Scientist: The binder covers a stretch of strands and neighboring loops, where hydrophobic patches lie among charged side chains. The target is RNA 2',3'-cyclic phosphodiesterase from Novispirillum itersonii.

Target sequence: MLRLFLGIALPGLLRDRIATVLNGIPEARWIHPADAHITLRFIGEVPEDSAEELDGQLRVTRFPGGPLTLRGFDTFSTKRGVRALFIPVLPTPALLALHDKCETVCQQIGLPASRERYHPHVTLARFSPPATGRVEQVAAANTDWPGGTFTPSHLTLFRSHLGRSGPLYEELAAYPLSPESGQTG

Starting 70-residue minibinder: DLEDFFGDSLEDKIEYFELRLAQFIKNTKKYFAAIEAKKNGTATDEFVKIRKLFMEEALLFAKDALKRIQ

A model of the two together, with the target as the first chain:
Amino acid sequence: MLRLFLGIALPGLLRDRIATVLNGIPEARWIHPADAHITLRFIGEVPEDSAEELDGQLRVTRFPGGPLTLRGFDTFSTKRGVRALFIPVLPTPALLALHDKCETVCQQIGLPASRERYHPHVTLARFSPPATGRVEQVAAANTDWPGGTFTPSHLTLFRSHLGRSGPLYEELAAYPLSPESGQTG
Amino acid sequence: DLEDFFGDSLEDKIEYFELRLAQFIKNTKKYFAAIEAKKNGTATDEFVKIRKLFMEEALLFAKDALKRIQ
Repeated sequence: MLRLFLGIALPGLLRDRIATVLNGIPEARWIHPADAHITLRFIGEVPEDSAEELDGQLRVTRFPGGPLTLRGFDTFSTKRGVRALFIPVLPTPALLALHDKCETVCQQIGLPASRERYHPHVTLARFSPPATGRVEQVAAANTDWPGGTFTPSHLTLFRSHLGRSGPLYEELAAYPLSPESGQTG
Repeated sequence: DLEDFFGDSLEDKIEYFELRLAQFIKNTKKYFAAIEAKKNGTATDEFVKIRKLFMEEALLFAKDALKRIQ
């Protein structure tokens, strides 16, 4: 069984900028900067045969590209406290179309449809147990964190491993994204 | 996955809806703050548009969560 997802690796400059903010909250389980990514479609645990079929279909599929914009910090909280800190990614029509294409390919190989509306983001930290409102204040102070804009050249098939300090991500394969159509419009 | 923190009971679905509603309210406040910042010359039209998109996204998630309660 392989635990998989489709995503976009962040460029080195953006990873470096993210690395500078992964501190200052003692209770945070920070991601490693090298593991920072945007998930396009979570897959979960699949047999190796299904992973090979998925890879085959991804290799023959054309995926739309386009610029991605990261802006600010936000939190995901329950009544018990903050569970995650993340950078929102602007949900442009192009990004949503890329996600929808990934969804289509996954369903074509027999994976169940995603249950949830796609929420593009970059996770920075998780909190177990849930954290206090101080994390909310940190997020509010960084609501305008510039993040940046970049245009990825590939999407990536990632394998998730459970490590002692949280998940470890391995890049299994990369698939080219088409340049944004309409250079003149 | 953010929804991994919630189960499938009615109480869990209501809590998830409450979370999504709070996210919408928070993003609505950020959008109106961006409008005010633009009036004061400290934000651009593009920033206001970005905040509007985040608010609209949060509303869609709240609607989805409500539908799951039936």

Colleague: It meets that surface with an N-terminal loop and two helices. All structures and binding effects here are inferred by computation, not measured. Each candidate is compared with the template, the best design so far.

Scientist: What does F61M+D64N do?

Colleague: In helix 2, F61 rests against target R117 and H119, while D64 forms a salt bridge with R117. The candidate is predicted to bind far more weakly and is dropped. No reliable pose emerges. Losing both the ring and the charge beside that arginine may be responsible.

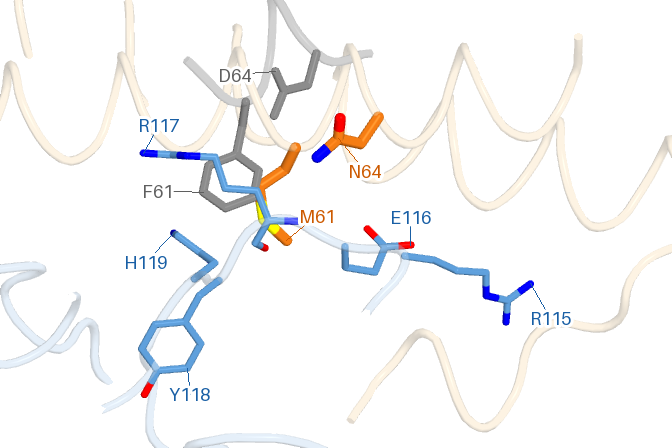
F61M+D64N near target R117 and H119, with old side chains gray, new ones orange and target residues blue. In every panel, a dashed line is a polar contact in that particular model; the text goes by what most predictions agree on, which may be fewer bonds.

Scientist: And F5M?

Colleague: F5, in the loop, touches target F76 and R83. This version is predicted to bind more tightly and becomes the template. M5 keeps only the R83 contact, so contacts don't explain the gain. Perhaps a flexible chain fits more easily than a ring.

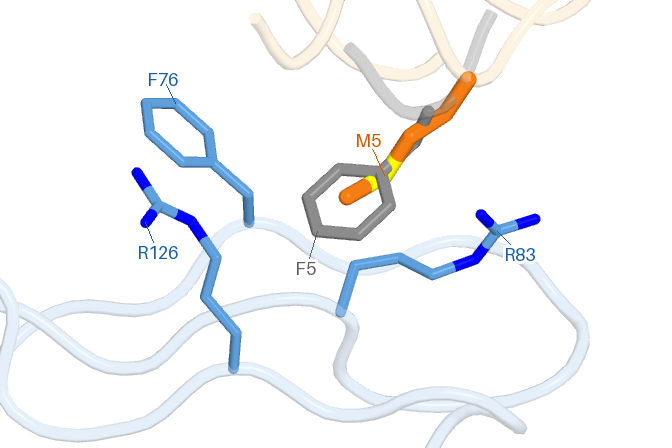
F5M beside target F76, R83 and R126.

Scientist: What about E15Q+F54H+F61Y?

Colleague: E15 in helix 1 grazes target T78 and R80. In helix 2, F54 covers target P88 through P91, and F61 meets R117 and H119. Predicted binding is much weaker, so the template stays. Without a dependable pose, the cause is unclear, and no replacement can be singled out.

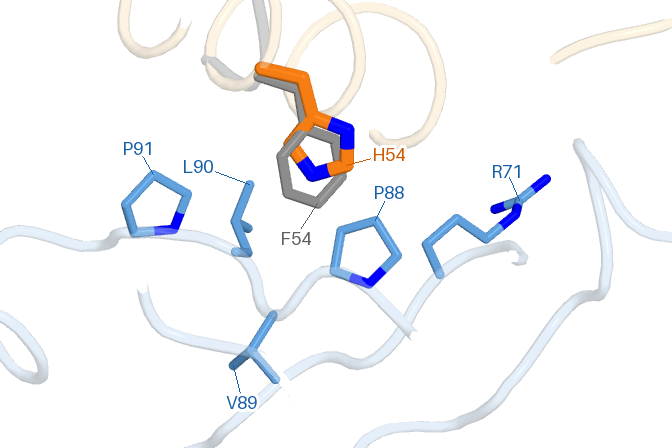
F54H laid onto the earlier pose, near target R71 and P88 through P91.

Scientist: How does L19I+R20M+F47H fare?

Colleague: In helix 1, L19 touches target S77 and R20 brushes F76. F47 in helix 2 lies against target R71. The candidate is predicted to bind far more tightly, and all three carry forward. I19 spans target F76, S77 and T78, M20 settles against F76, and H47 only skims R71 and D144. Better hydrophobic coverage of F76 is a plausible reason, though no replacement is isolated.

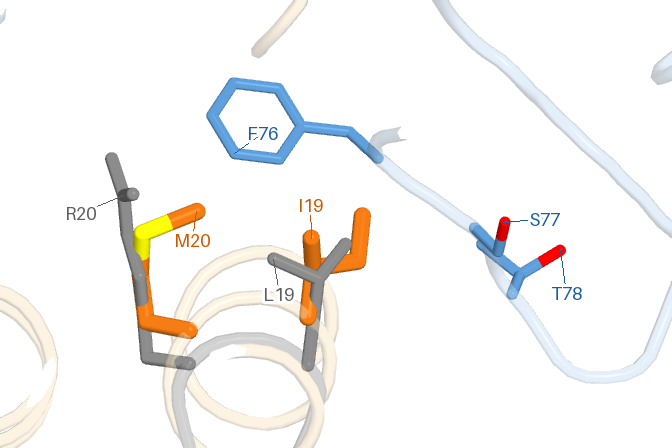
L19I+R20M beside target F76, S77 and T78.

Scientist: What happens with L2H+I19F+H47N?

Colleague: Loop residue L2 nestles against target F76, F86 and H121. I19 spans target F76 through T78, and H47 skims R71 and D144. This combination is predicted to bind more weakly and is set aside. H2 instead meets target F42 and hydrogen-bonds to R3, F19 loses T78, and N47 grazes R71. Removing leucine from an aromatic patch may contribute.

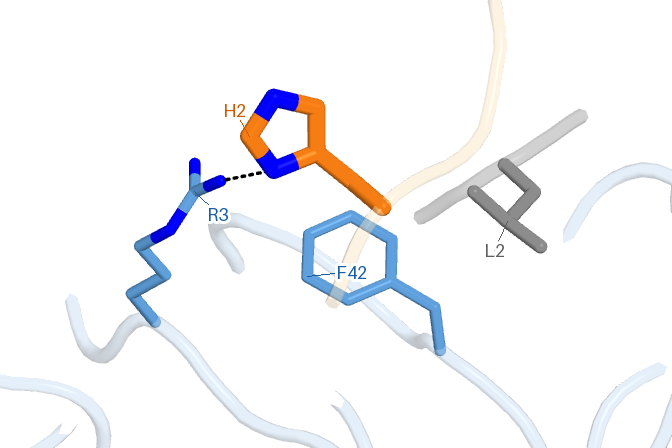
L2H near target R3 and F42, with the old binder laid onto the new pose.

Scientist: And E3K+M5Q, both in the loop?

Colleague: E3 touches target E116 despite their like charges. M5 contacts target F76, R83 and A84, with a backbone hydrogen bond to R83. Predicted binding is about unchanged, and the template stays. K3 still touches E116, while Q5 makes only glancing contacts. Relief of charge repulsion might offset the lost packing.

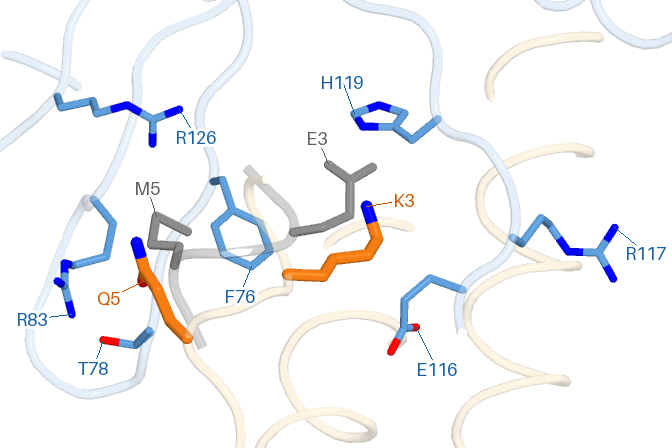
E3K+M5Q with target F76, R83 and E116.

Scientist: What about F54Q+F61N?

Colleague: F54 covers target R71 and P88 through P91, and F61 lies along R117 through H119. The candidate is predicted to bind about as tightly and isn't kept. Q54 retains only target L90, while N61 hydrogen-bonds to R117. Neither ring appears essential, though new contacts elsewhere, including a salt bridge from binder D4 to target R126, may compensate.

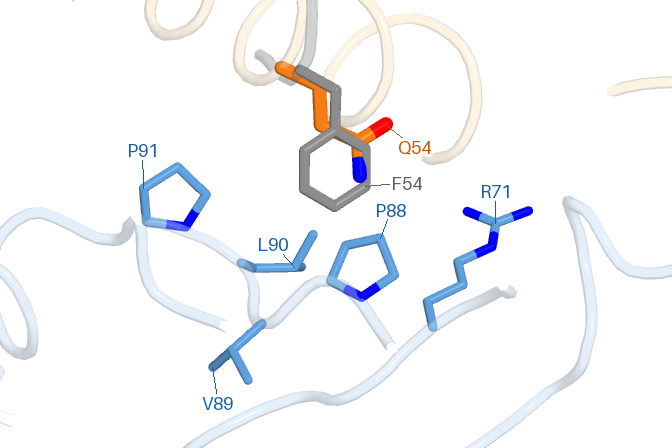
F54Q beside target R71 and P88 through P91.

Scientist: What does D4Y do?

Colleague: D4, in the loop, forms a salt bridge with target R3. With tyrosine, the binder is predicted to bind more weakly, so aspartate stays. Y4 merely brushes target E116, and binder M5 loses some packing. The negative charge probably helps position the loop.

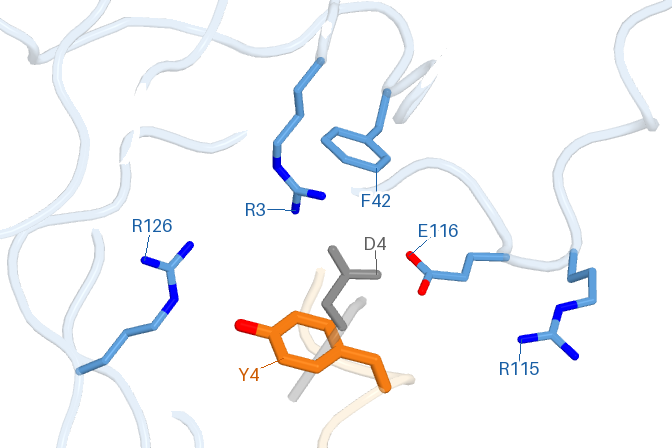
D4Y among target R3, F42, E116 and R126.

Scientist: And I19M+I50L?

Colleague: I19 contacts target F76 through T78, while I50 in helix 2 touches R71 and L90. The pair is predicted to bind more weakly and is discarded. M19 reaches the same residues, but L50 loses target L90. Isoleucine's branching near the backbone may fit better at either site.

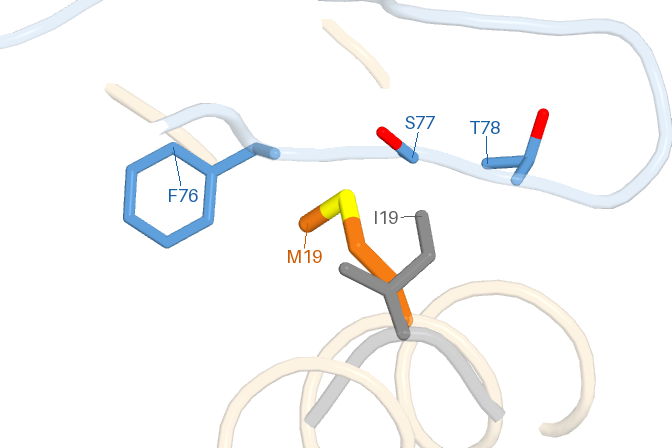
I19M against target F76, S77 and T78.

Scientist: How about A22N+F61Q?

Colleague: A22 in helix 1 has no lasting contact, and F61 lies along target R117 through H119. Predicted to bind more tightly, this candidate becomes the template. N22 hydrogen-bonds to the target backbone at S77, and Q61 does so at Y118 while still touching R117 and H119. Amides seem to suit these exposed backbone groups, though their shares can't be separated.

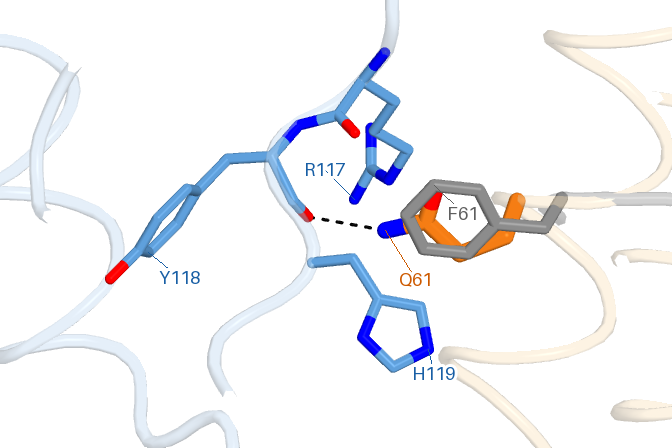
F61Q beside target R117, Y118 and H119.

Scientist: What comes of M5Y+I19L?

Colleague: M5 now touches target R83, A84 and R126, and I19 still spans F76 through T78. The result is predicted to bind far more weakly, and neither is kept. Y5 retains just target R83, and L19 scarcely reaches S77. That suggests a ring at 5, leucine's shape at 19, or both fit poorly.

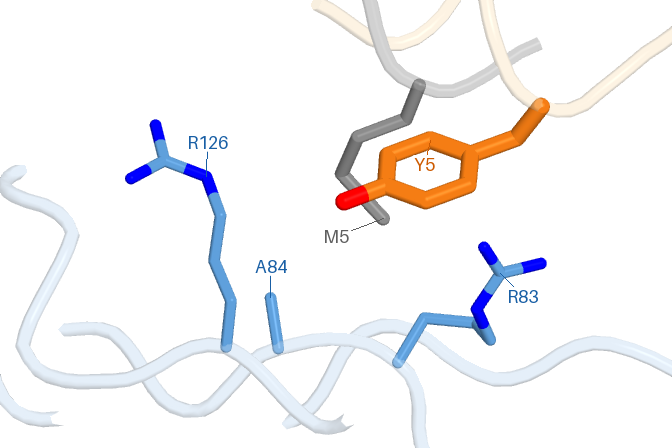
M5Y near target R83, A84 and R126.

Scientist: And H47R alone?

Colleague: H47 only skims target R71 and D144. Predicted binding stays about level, so histidine remains. R47 sits near the like charge of target R71, apparently too peripheral to matter much.

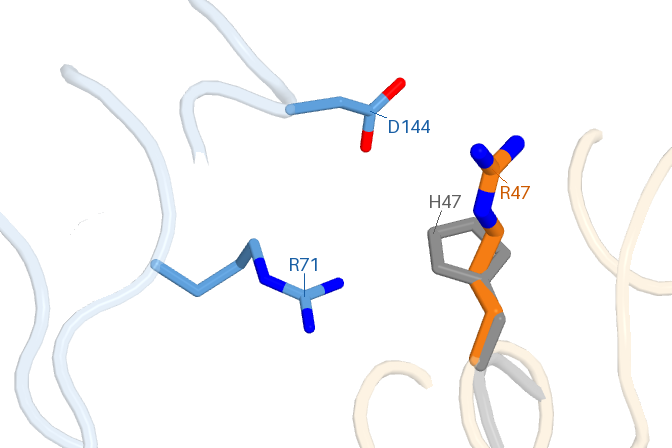
H47R near target R71 and D144.

Scientist: What about L2V+E18L?

Colleague: L2 contacts target F76, H119 and H121. E18 in helix 1 touches target T78 and hydrogen-bonds to the K79 backbone. This candidate is predicted to bind more weakly, leaving the template unchanged. V2 reaches only F76, and L18 has no stable partner. Shorter reach and the lost hydrogen bond could both contribute.

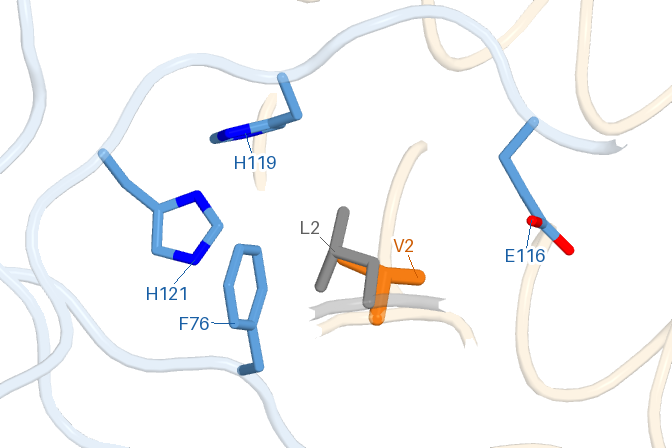
L2V with target F76, H119 and H121.

Scientist: How does E15Q+E18G fare?

Colleague: Both glutamates touch target T78. E15 also forms a salt bridge with target R83, and E18 bonds to the K79 backbone. The pair is predicted to bind more weakly and is dropped. Q15 keeps T78 without the salt bridge, and G18 makes no lasting contact. Those losses may explain it, and glycine could also loosen the helix.

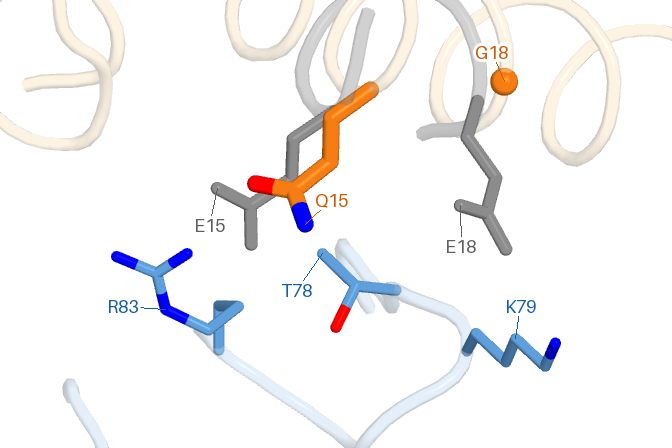
E15Q+E18G beside target T78, K79 and R83.

Scientist: And Q23A?

Colleague: Q23 in helix 1 hydrogen-bonds to target D74 and rests against F76 and F86. The alanine version is predicted to bind more weakly, so glutamine stays. A23 holds none of those contacts, presumably because it is too short.

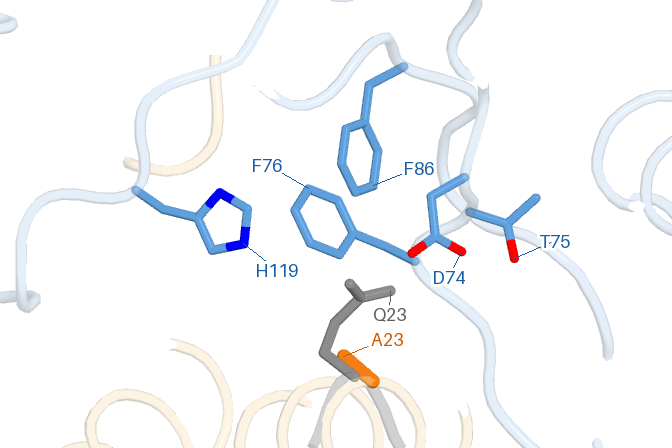
Q23A near target D74, F76 and F86.

Scientist: What does I50V+L53T+R68V do?

Colleague: All lie in helix 2. I50 touches target L90, and L53 meets L90 and P91. R68 contacts target R115 and E116, hydrogen-bonding to the R115 backbone. Predicted binding is essentially the same, and the template stays. V50 touches target R71 and L90, T53 keeps its neighbors, and V68 retains packing against R115. New salt bridges, from binder E46 and D64 to target R71 and R117 respectively, may balance the losses.

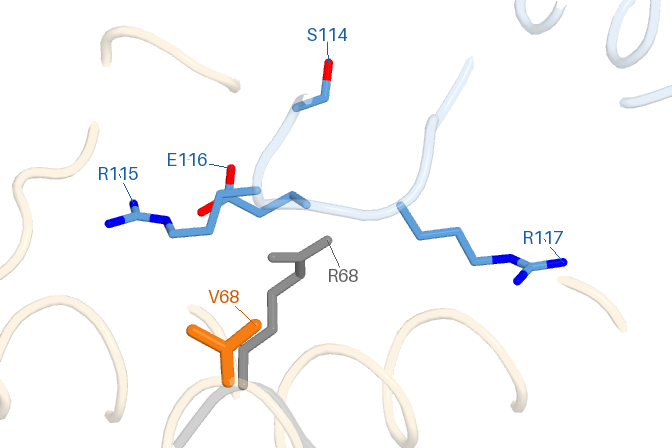
R68V beside target S114 through R117.

Scientist: Which design is best overall?

Colleague: The one carrying F5M+L19I+R20M+A22N+F47H+F61Q. It is predicted to bind far more tightly than the start, with a confidently modelled interface.

Its sequence: DLEDMFGDSLEDKIEYFEIMLNQFIKNTKKYFAAIEAKKNGTATDEHVKIRKLFMEEALLQAKDALKRIQ

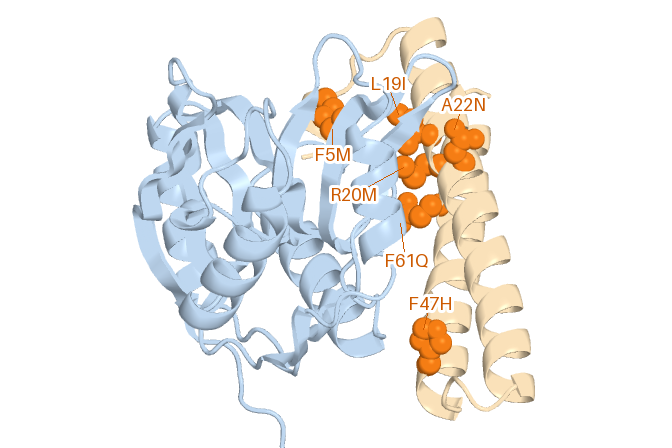
The final complex, with the target pale blue, the binder pale orange and changed side chains as orange spheres.

Scientist: So what does this target want from a binder?

Colleague: The predictions favor nonaromatic hydrophobic side chains around target F76, supplied by binder L2, I19 and M20, and flexible methionine over a ring at 5. They favor acids at binder 4 and 15, facing target arginines, and hydrogen-bonding side chains at 18, 22, 23 and 61. The evidence is cleanest at 4, 5 and 23, which change singly; the rest comes from combinations.

Binder 47, 50, 53, 54 and 68 tolerate some replacements with little predicted effect. The predictions argue against rings at 5 or 19, shortening 2 or 23, stripping the acids at 4, 15 and 18, and the combinations F61M+D64N and E15Q+F54H+F61Y. Shape seems to matter as much as hydrophobicity, since every candidate that replaces I19, even with leucine, is predicted to bind more weakly.